A nanobody against an AsnC family protein from Pelagimonas varians

The binder covers a helix, a strand and the loop between them on this AsnC family protein. Its CDR3 runs along the strand, while CDR1, CDR2 and part of the framework face the helix and loop. All structures and binding effects here are computed, not measured.

The target sequence is MTCLFVQIQCRPGTTYKVADEIALREFHSELYSTSGQYELLMKLYVPEDEDVGKYINAKLMDIDGIERTFTTLTFKAF

The starting nanobody is QVQLVETGGGLVQAGGSLRLSCAASGRVYNIEVMAWFRQAPGTEREFVALIFRDGSTRYADSVKGRFVISRDNDKNMAYLQMNSLKSEDTAIYYCGADVEEPTSSPGGVEYDRYWGQGTQVTVSS

Computed backbone of the complex, before any changes:
């Protein structure tokens, strides 16, 4: 399992709707509202044999309100 | 900048078929996924179908077995073949795409979501 952090930028007025939809789907390990350029920060684990871009888009593309994502790969936990 | 343009909408009798097309143009580096959404008056926009760069697909339950999504990666086109149309399928159909940004910010990968302006599909009984 590879750990990813995904920052999600939402259309104005949709942040809690997007967050509720992600929460109902339960594919994330952690989800936070955040300050700054992005409205949400999501932590999740992806199978190592999966294409990361495909995996993230498969989980998020059918959610209306998302405008941009930024995915950070991790290599080692301390 | 990326532009998406839908074509192929129109008026069709129940039980009939339509084929929608979506062309992506502009500064297109990589389109990971293309999708169709639809919105009927007084409702929220709902997912219809998506297709990944590798050709794998996913459909909303309401359209499984009736709609087929396909894409031409070389032309940055997506198509939605809609068969056995019902009055419930009447909506504005929007093409969407998650486009990978070239030279992503250090330490990560960015996808920007783009939408077309929509094409009307009307199914008469």
């Amino acid at each position: 399992m590879t750990c990813l952090f995904v920052q999600i930028q939402c259309r104005p007025g949709t942040t809690y709707k997007v967050a509720d939809e992600i929460a109902l789907r339960e594919f994330h390990s952690e989800l936070y509202s955040t300050s700054g350029q992005y409205e949400l920060l999501m932590k999740l684990y992806v199978p190592e044999d999966e294409d990361v871009g495909k995996y993230i888009n498969a989980k998020l593309m059918d959610i209306d309100g998302i405008e941009r994502t930024f995915t950070t790969l991790t290599f080692k936990a301390f | 900048q990326v532009q998406l343009v839908e074509t192929g909408g129109g008026l069709v009798q129940a039980g009939g078929s339509l084929r929608l097309s979506c062309a992506a143009s502009g500064r297109v580096y990589n389109i990971e996924v293309m999708a169709w959404f639809r919105q009927a008056p007084g409702t929220e926009r709902e997912f219809v179908a998506l297709i990944f760069r590798d050709g794998s697909t996913r459909y909303a339950d309401s359209v499984k077995g009736r709609f087929v999504i396909s894409r031409d990666n070389d032309k940055n086109m997506a198509y939605l073949q809609m068969n056995s149309l019902k009055s419930e399928d009447t909506a504005i159909y929007y093409c969407g795409a998650d486009v990978e940004e070239p030279t992503s910010s250090p330490g990560g990968v960015e996808y920007d979501r783009y939408w077309g302006q929509g094409t009307q599909v009307t199914v008469s009984s």

Residues are numbered sequentially along each chain, not by an antibody scheme. Each mutant is built on and compared with the parent, the best design so far. Residues belong to the binder unless identified as the target's.

I need a binder at least as good as the parent. Does S105G+V109Y clear that bar? Yes, it is predicted to match it. In CDR3, Gly105 gives up serine's contact with target Phe70, while Tyr109 keeps the backbone hydrogen bond to target Thr71 and reaches target Val52 and Leu73. Loss and gain may cancel, and the parent stays.

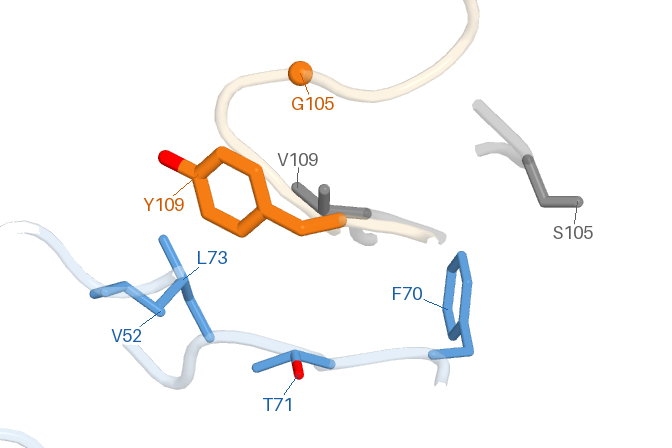
S105G+V109Y near target Val52, Phe70, Thr71 and Leu73, with old side chains gray, new ones orange and target residues blue. Here and below, any dashes link polar atoms that lie close in one sampled model; some don't hold up in repeat predictions, and the text doesn't count them.

How would you describe the impact of G108E+D112T on binding? Positive, most likely. Glu108 rests against target Phe70, which glycine only grazed, while Thr112 gives up aspartate's salt bridge to target Arg68. That bridge seems dispensable, perhaps because Glu110 also pairs with the arginine. Neither mutation can be credited alone, and both enter the parent.

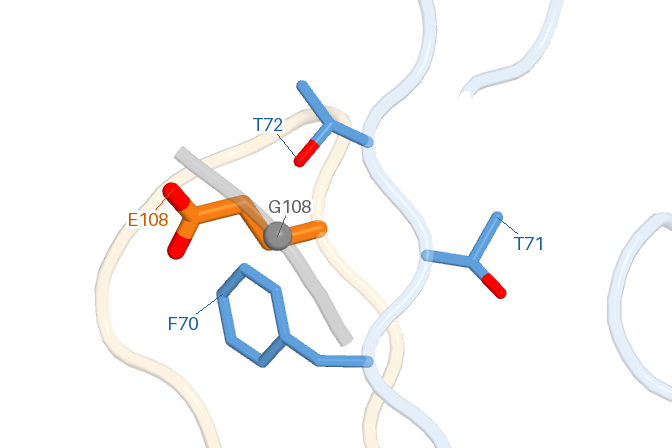
G108E beside target Phe70, Thr71 and Thr72.

Does G107S+R113G make this a better binder? No, it is predicted to be far worse. Ser107 adds contact with target Phe75. However, Arg113 in CDR3 hydrogen-bonded to the backbone of target Leu60 and Ile63 and lay against target Met61 and Ile66. Glycine keeps only the backbone bond to target Glu67, so the missing arginine is the likelier cause.

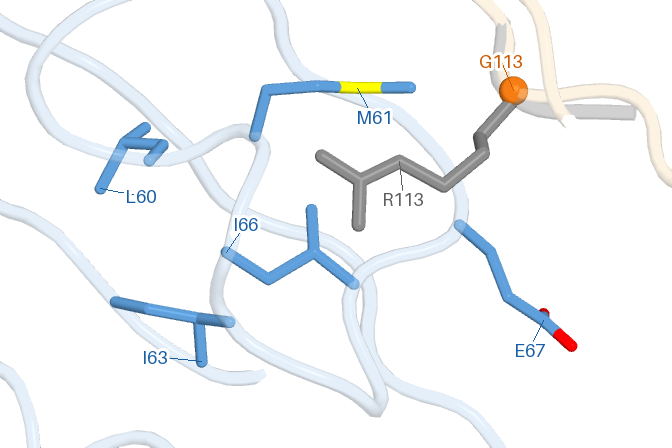
R113G with target Leu60, Met61, Ile63, Ile66 and Glu67.

Is G96Y+V109P affinity-enhancing, affinity-reducing or affinity-neutral? Strongly affinity-reducing, by prediction. Tyr96, at the base of CDR3, makes little contact, and Pro109 retains the bond to target Thr71 while touching target Leu73. Val33 and Ala35 lose target Met61 as Phe37 and Phe47 pick it up. These contacts do not explain the drop, though crowding or backbone strain might.

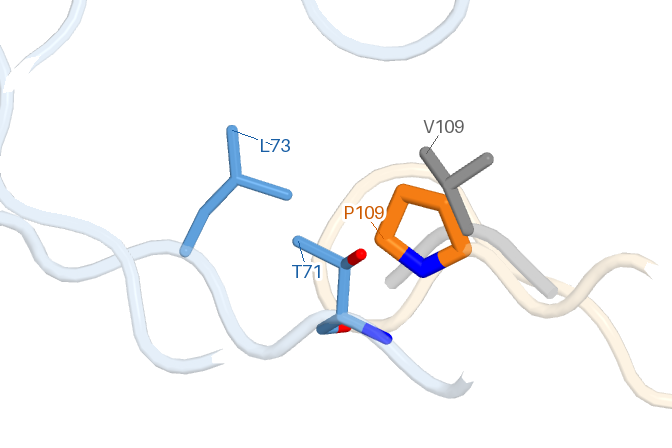
V109P next to target Thr71 and Leu73.

Does E32S+G107S at least equal the parent? Yes, the predictions put them level, so the parent stays. In CDR1, Ser32 trades glutamate's packing on target Lys54 and Asn57 for a hydrogen bond to that asparagine. Ser107 again touches target Phe75, and its being tolerated here further implicates R113G in the earlier drop.

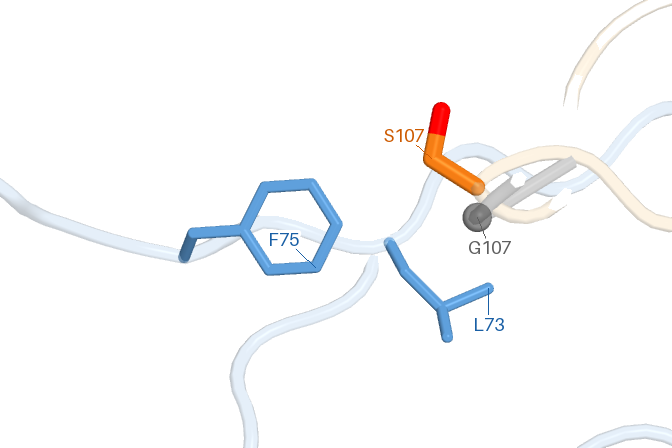
G107S beside target Leu73 and Phe75.

What impact does F52W+E110Q have on binding? Negligible, most likely. In CDR2, Trp52 keeps contact with target Ala58 but loses target Lys54 and Asn57. Gln110 cannot form glutamate's salt bridge, yet still lies against target Arg68 and Phe70, suggesting that a charge is optional here. Neither mutation is kept.

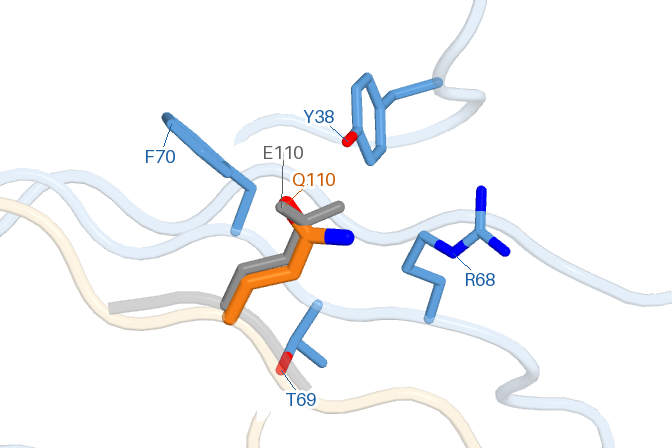
E110Q among target Tyr38, Arg68, Thr69 and Phe70.

Does D98E+V109F make a better binder? No, it is predicted to be no different. The longer Glu98 in CDR3 still touches target Met61 but loses the hydrogen bond to target Asn57. Phe109 covers target Val52, Thr71 and Leu73, so a ring again fits here without a net gain for the mutant. The parent is unchanged.

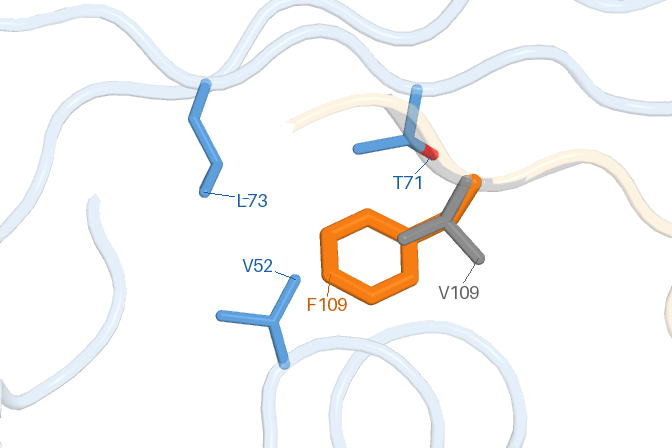
V109F with target Val52, Thr71 and Leu73.

Does L50I+R113Y enhance affinity, reduce it or leave it alone? It is expected to reduce it sharply. Ile50 in CDR2 meets target Met61 just as leucine did. Tyr113 packs broadly and hydrogen-bonds to target Asn57, but loses the bonds to the backbone of target Leu60 and Ile63. A ring seems a poor substitute for arginine's far-reaching hydrogen-bond donors.

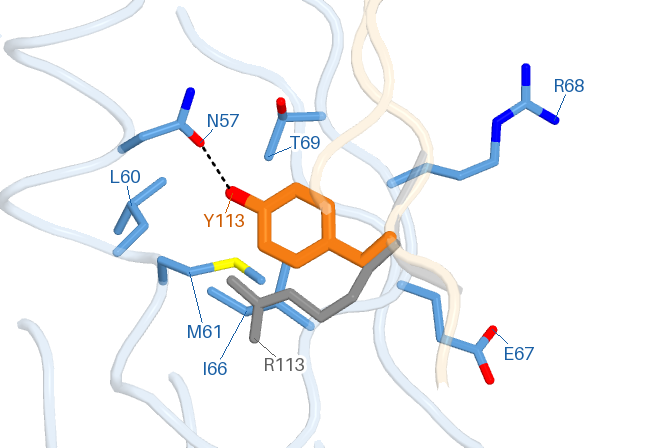
R113Y with target Asn57, Leu60, Met61 and Ile66 through Thr69.

Is E32W+R113H at least as good as the parent? No, it is predicted to fall far short. Trp32 lies against target Gly53 and Lys54, leaving target Asn57. His113 touches target Ile66, Glu67 and Arg68, but is probably too short to make arginine's bonds to the target's loop. Framework Glu44 also loses its salt bridge to target Lys17.

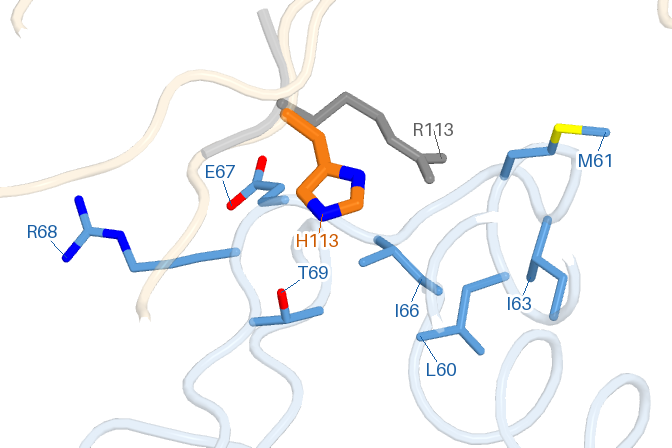
R113H with target Leu60, Met61, Ile63 and Ile66 through Thr69.

How does D98W+G107Y affect binding? Positively, most likely. Trp98 preserves aspartate's hydrogen bond to target Asn57 and contact with target Met61, and extends to target Glu67, Arg68 and Thr69. Its broad ring, carrying an NH donor, thus spans helix and strand. Tyr107 adds packing on target Phe75, Arg113 now bonds to the backbone of target Met61, Ile63 and Ile66, and framework Trp115 bonds to target Glu67. Either mutation could drive the gain, and both join the parent.

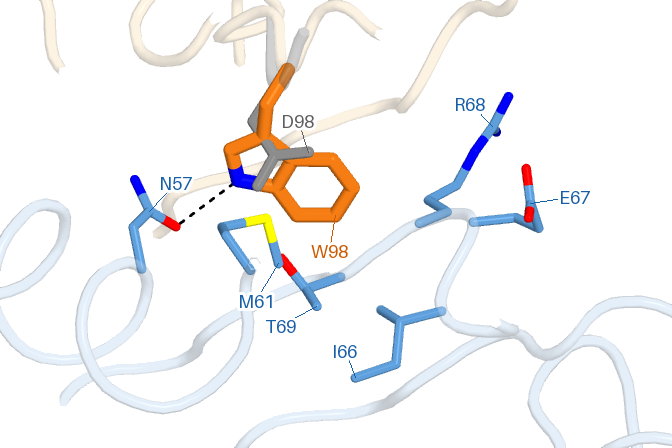
D98W with target Asn57, Met61 and Ile66 through Thr69.

Is the binder better with T112M+R113D? No, it is predicted to be far worse. The mutant has no reliable docked arrangement, so its contacts cannot be read. Thr112 was only brushing the target, but replacing Arg113 with aspartate removes hydrogen-bond donors and plausibly puts negative charge near the target's backbone carbonyls.

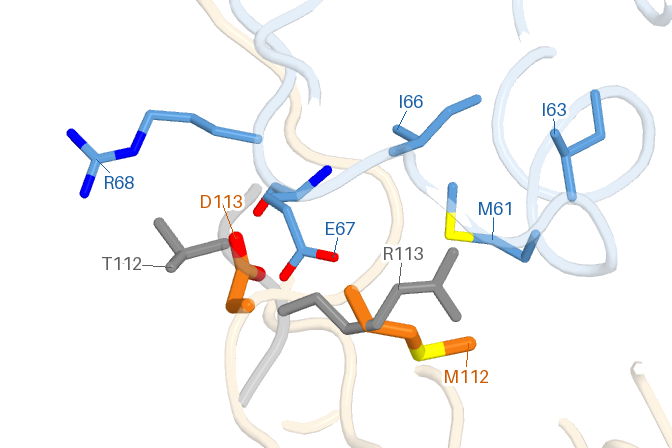
T112M+R113D laid onto the parent's pose, near target Met61, Ile63, Ile66, Glu67 and Arg68.

Would you class E108G+T112Y as affinity-enhancing, reducing or neutral? Reducing, and by a large predicted margin. Returning to Gly108 removes the packing on target Phe70, and Tyr112 finds no lasting contact. Framework Arg45 also loses its salt bridge to target Asp64. A looser or distorted CDR3 is plausible, but the two mutations cannot be separated.

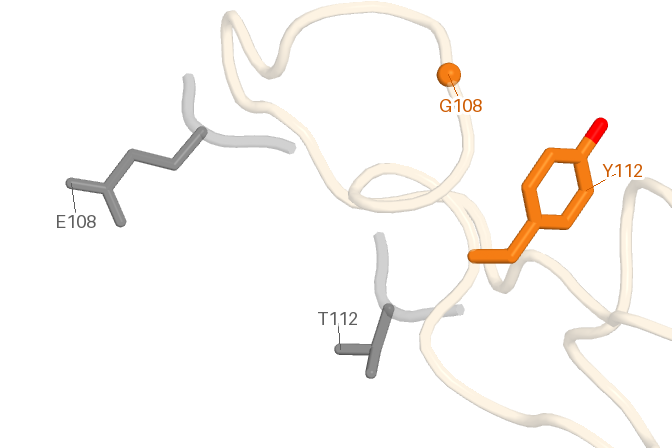
E108G+T112Y with the parent laid onto the new pose and no target residue close enough to draw.

Does R58W+R113T hold the parent's level? No, it is predicted to fall short. In CDR2, Trp58 touches target Ala58 but loses arginine's bond to that residue's backbone and its salt bridge to target Asp62. Thr113 bonds to the backbone of target Ile66 and Glu67, missing target Met61 and Ile63. This partial replacement may explain why the drop is milder than in earlier Arg113 mutants.

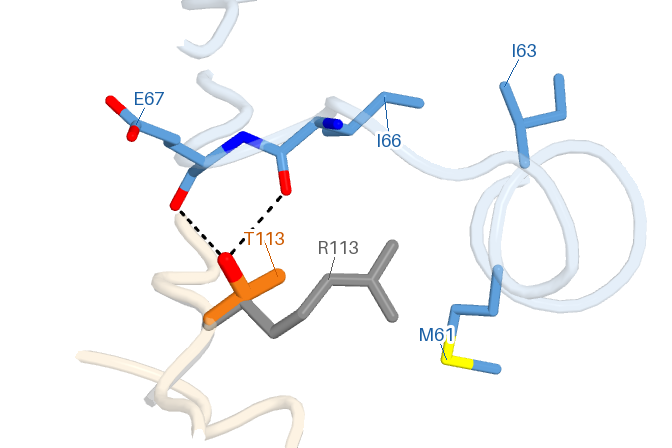
R113T beside target Met61, Ile63, Ile66 and Glu67.

What is the effect of Y111L+T112S on binding? Negative, most likely. Leu111 keeps the backbone bond to target Thr69 but packs on target Ile56, where tyrosine met target Asn57. Ser112, like threonine, hardly reaches the target. Losing the ring is a plausible cause, although serine's lower preference for an extended backbone could contribute.

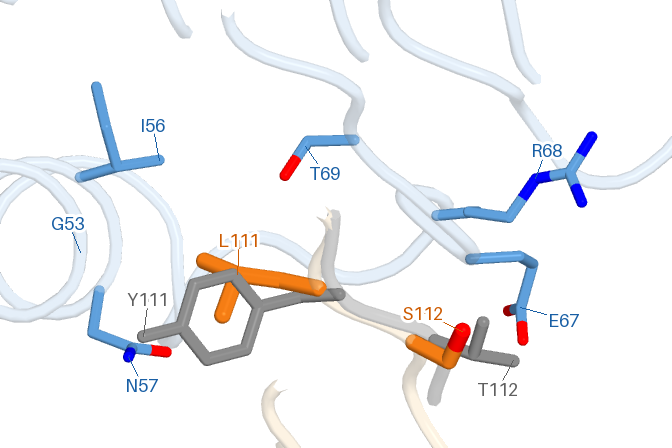
Y111L+T112S with target Gly53, Ile56, Asn57 and Glu67 through Thr69.

Does E32D+Y111F improve the binder? No, the predicted binding is about the same, and the parent stays. Asp32 hydrogen-bonds to target Asn57, which glutamate was only skimming. Phe111 packs on target Gly53 and Asn57 and keeps the bond to target Thr69. This suggests that the ring at 111 matters more than its hydroxyl.

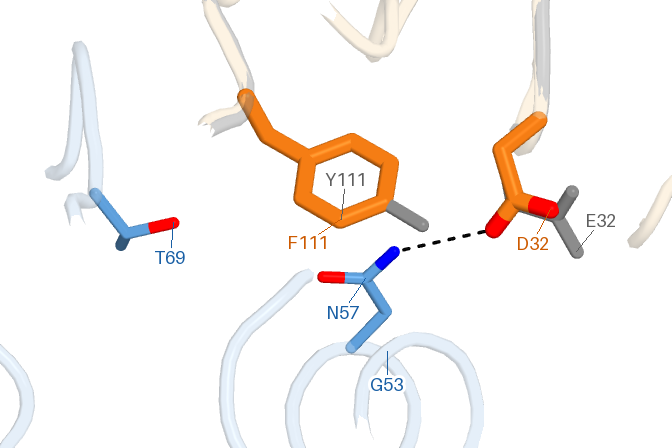
E32D+Y111F near target Gly53, Asn57 and Thr69.

Is W98Q+R113L enhancing, reducing or neutral for affinity? Heavily reducing, according to the prediction. Gln98 holds on to target Asn57 and Met61 but no longer reaches the strand. Leu113 touches target Met61 and Glu67, yet its nonpolar side chain cannot hydrogen-bond to the target's loop. Both losses may count.

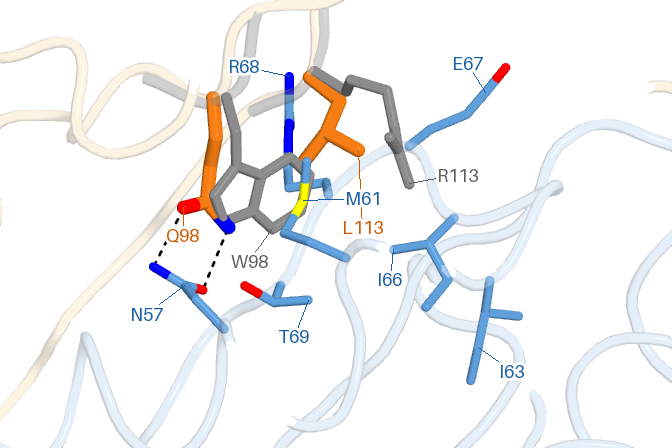
W98Q+R113L with target Asn57, Met61, Ile63 and Ile66 through Thr69.

Does F52S+R58H clear the bar set by the parent? Yes, it is predicted to match it, so the parent stays. Ser52 abandons phenylalanine's packing on target Asn57 and Ala58. His58 replaces the salt bridge to target Asp62 with a hydrogen bond and removes a positive charge near target Arg25. These CDR2 contacts appear adaptable.

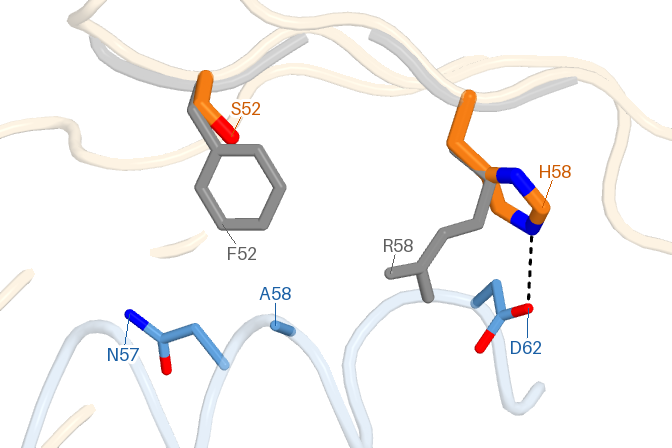
F52S+R58H near target Asn57, Ala58 and Asp62.

How would you describe the impact of W98N+Y111H? Very negative, most likely. Trp98 and Tyr111 both met target Asn57 and the strand, whereas neither Asn98 nor His111 keeps a stable contact. The binder shifts position, and Phe37 and Arg45 lose target Asp64. The smaller, more polar pair probably cannot hold CDR3 in place.

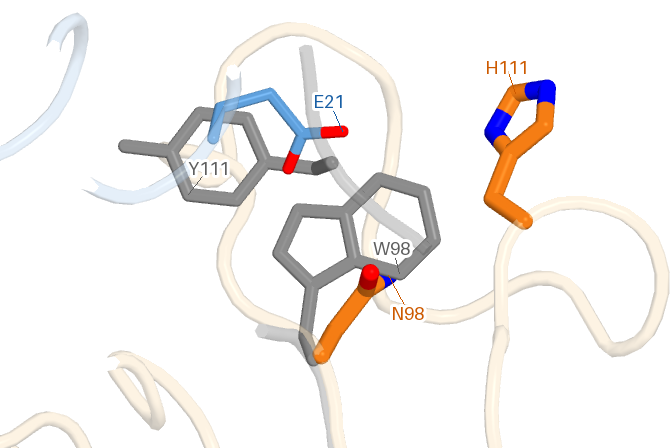
W98N+Y111H with the parent laid onto the new pose, near target Glu21.

The best design carries D98W+G107Y+G108E+D112T. It is predicted to bind far better than the start, with a confidently modelled interface.

Its sequence is QVQLVETGGGLVQAGGSLRLSCAASGRVYNIEVMAWFRQAPGTEREFVALIFRDGSTRYADSVKGRFVISRDNDKNMAYLQMNSLKSEDTAIYYCGAWVEEPTSSPYEVEYTRYWGQGTQVTVSS

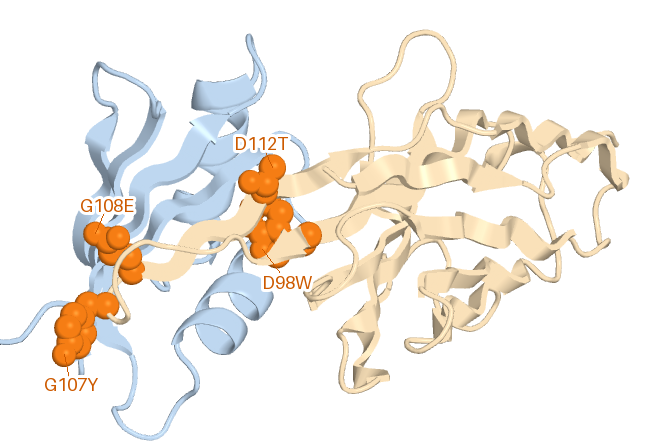
The final complex, with the target pale blue, the binder pale orange and side chains that differ from the start as orange spheres.

The predictions favor a CDR3 that pairs its backbone with target Glu67, Thr69, Thr71 and Leu73 through positions 113, 111, 109 and 107. They most consistently favor arginine at 113, donating hydrogen bonds to the target's loop backbone, since every mutant replacing it fares worse. They also favor tryptophan at 98 to span helix and strand, tyrosine or phenylalanine at 111, and side chains such as Tyr107 and Glu108 over target Phe75 and Phe70, though all of this evidence comes from paired mutations. Framework Glu44 and Arg45 supply complementary charges for target Lys17 and Asp64.

Positions 32, 52, 58 and 110 appear more forgiving, and 109 accepts aromatic rings. The predictions argue against replacing Arg113 or shrinking Trp98 and the ring at 111, and, less certainly, against bulk at 96 or 112 and proline at 109.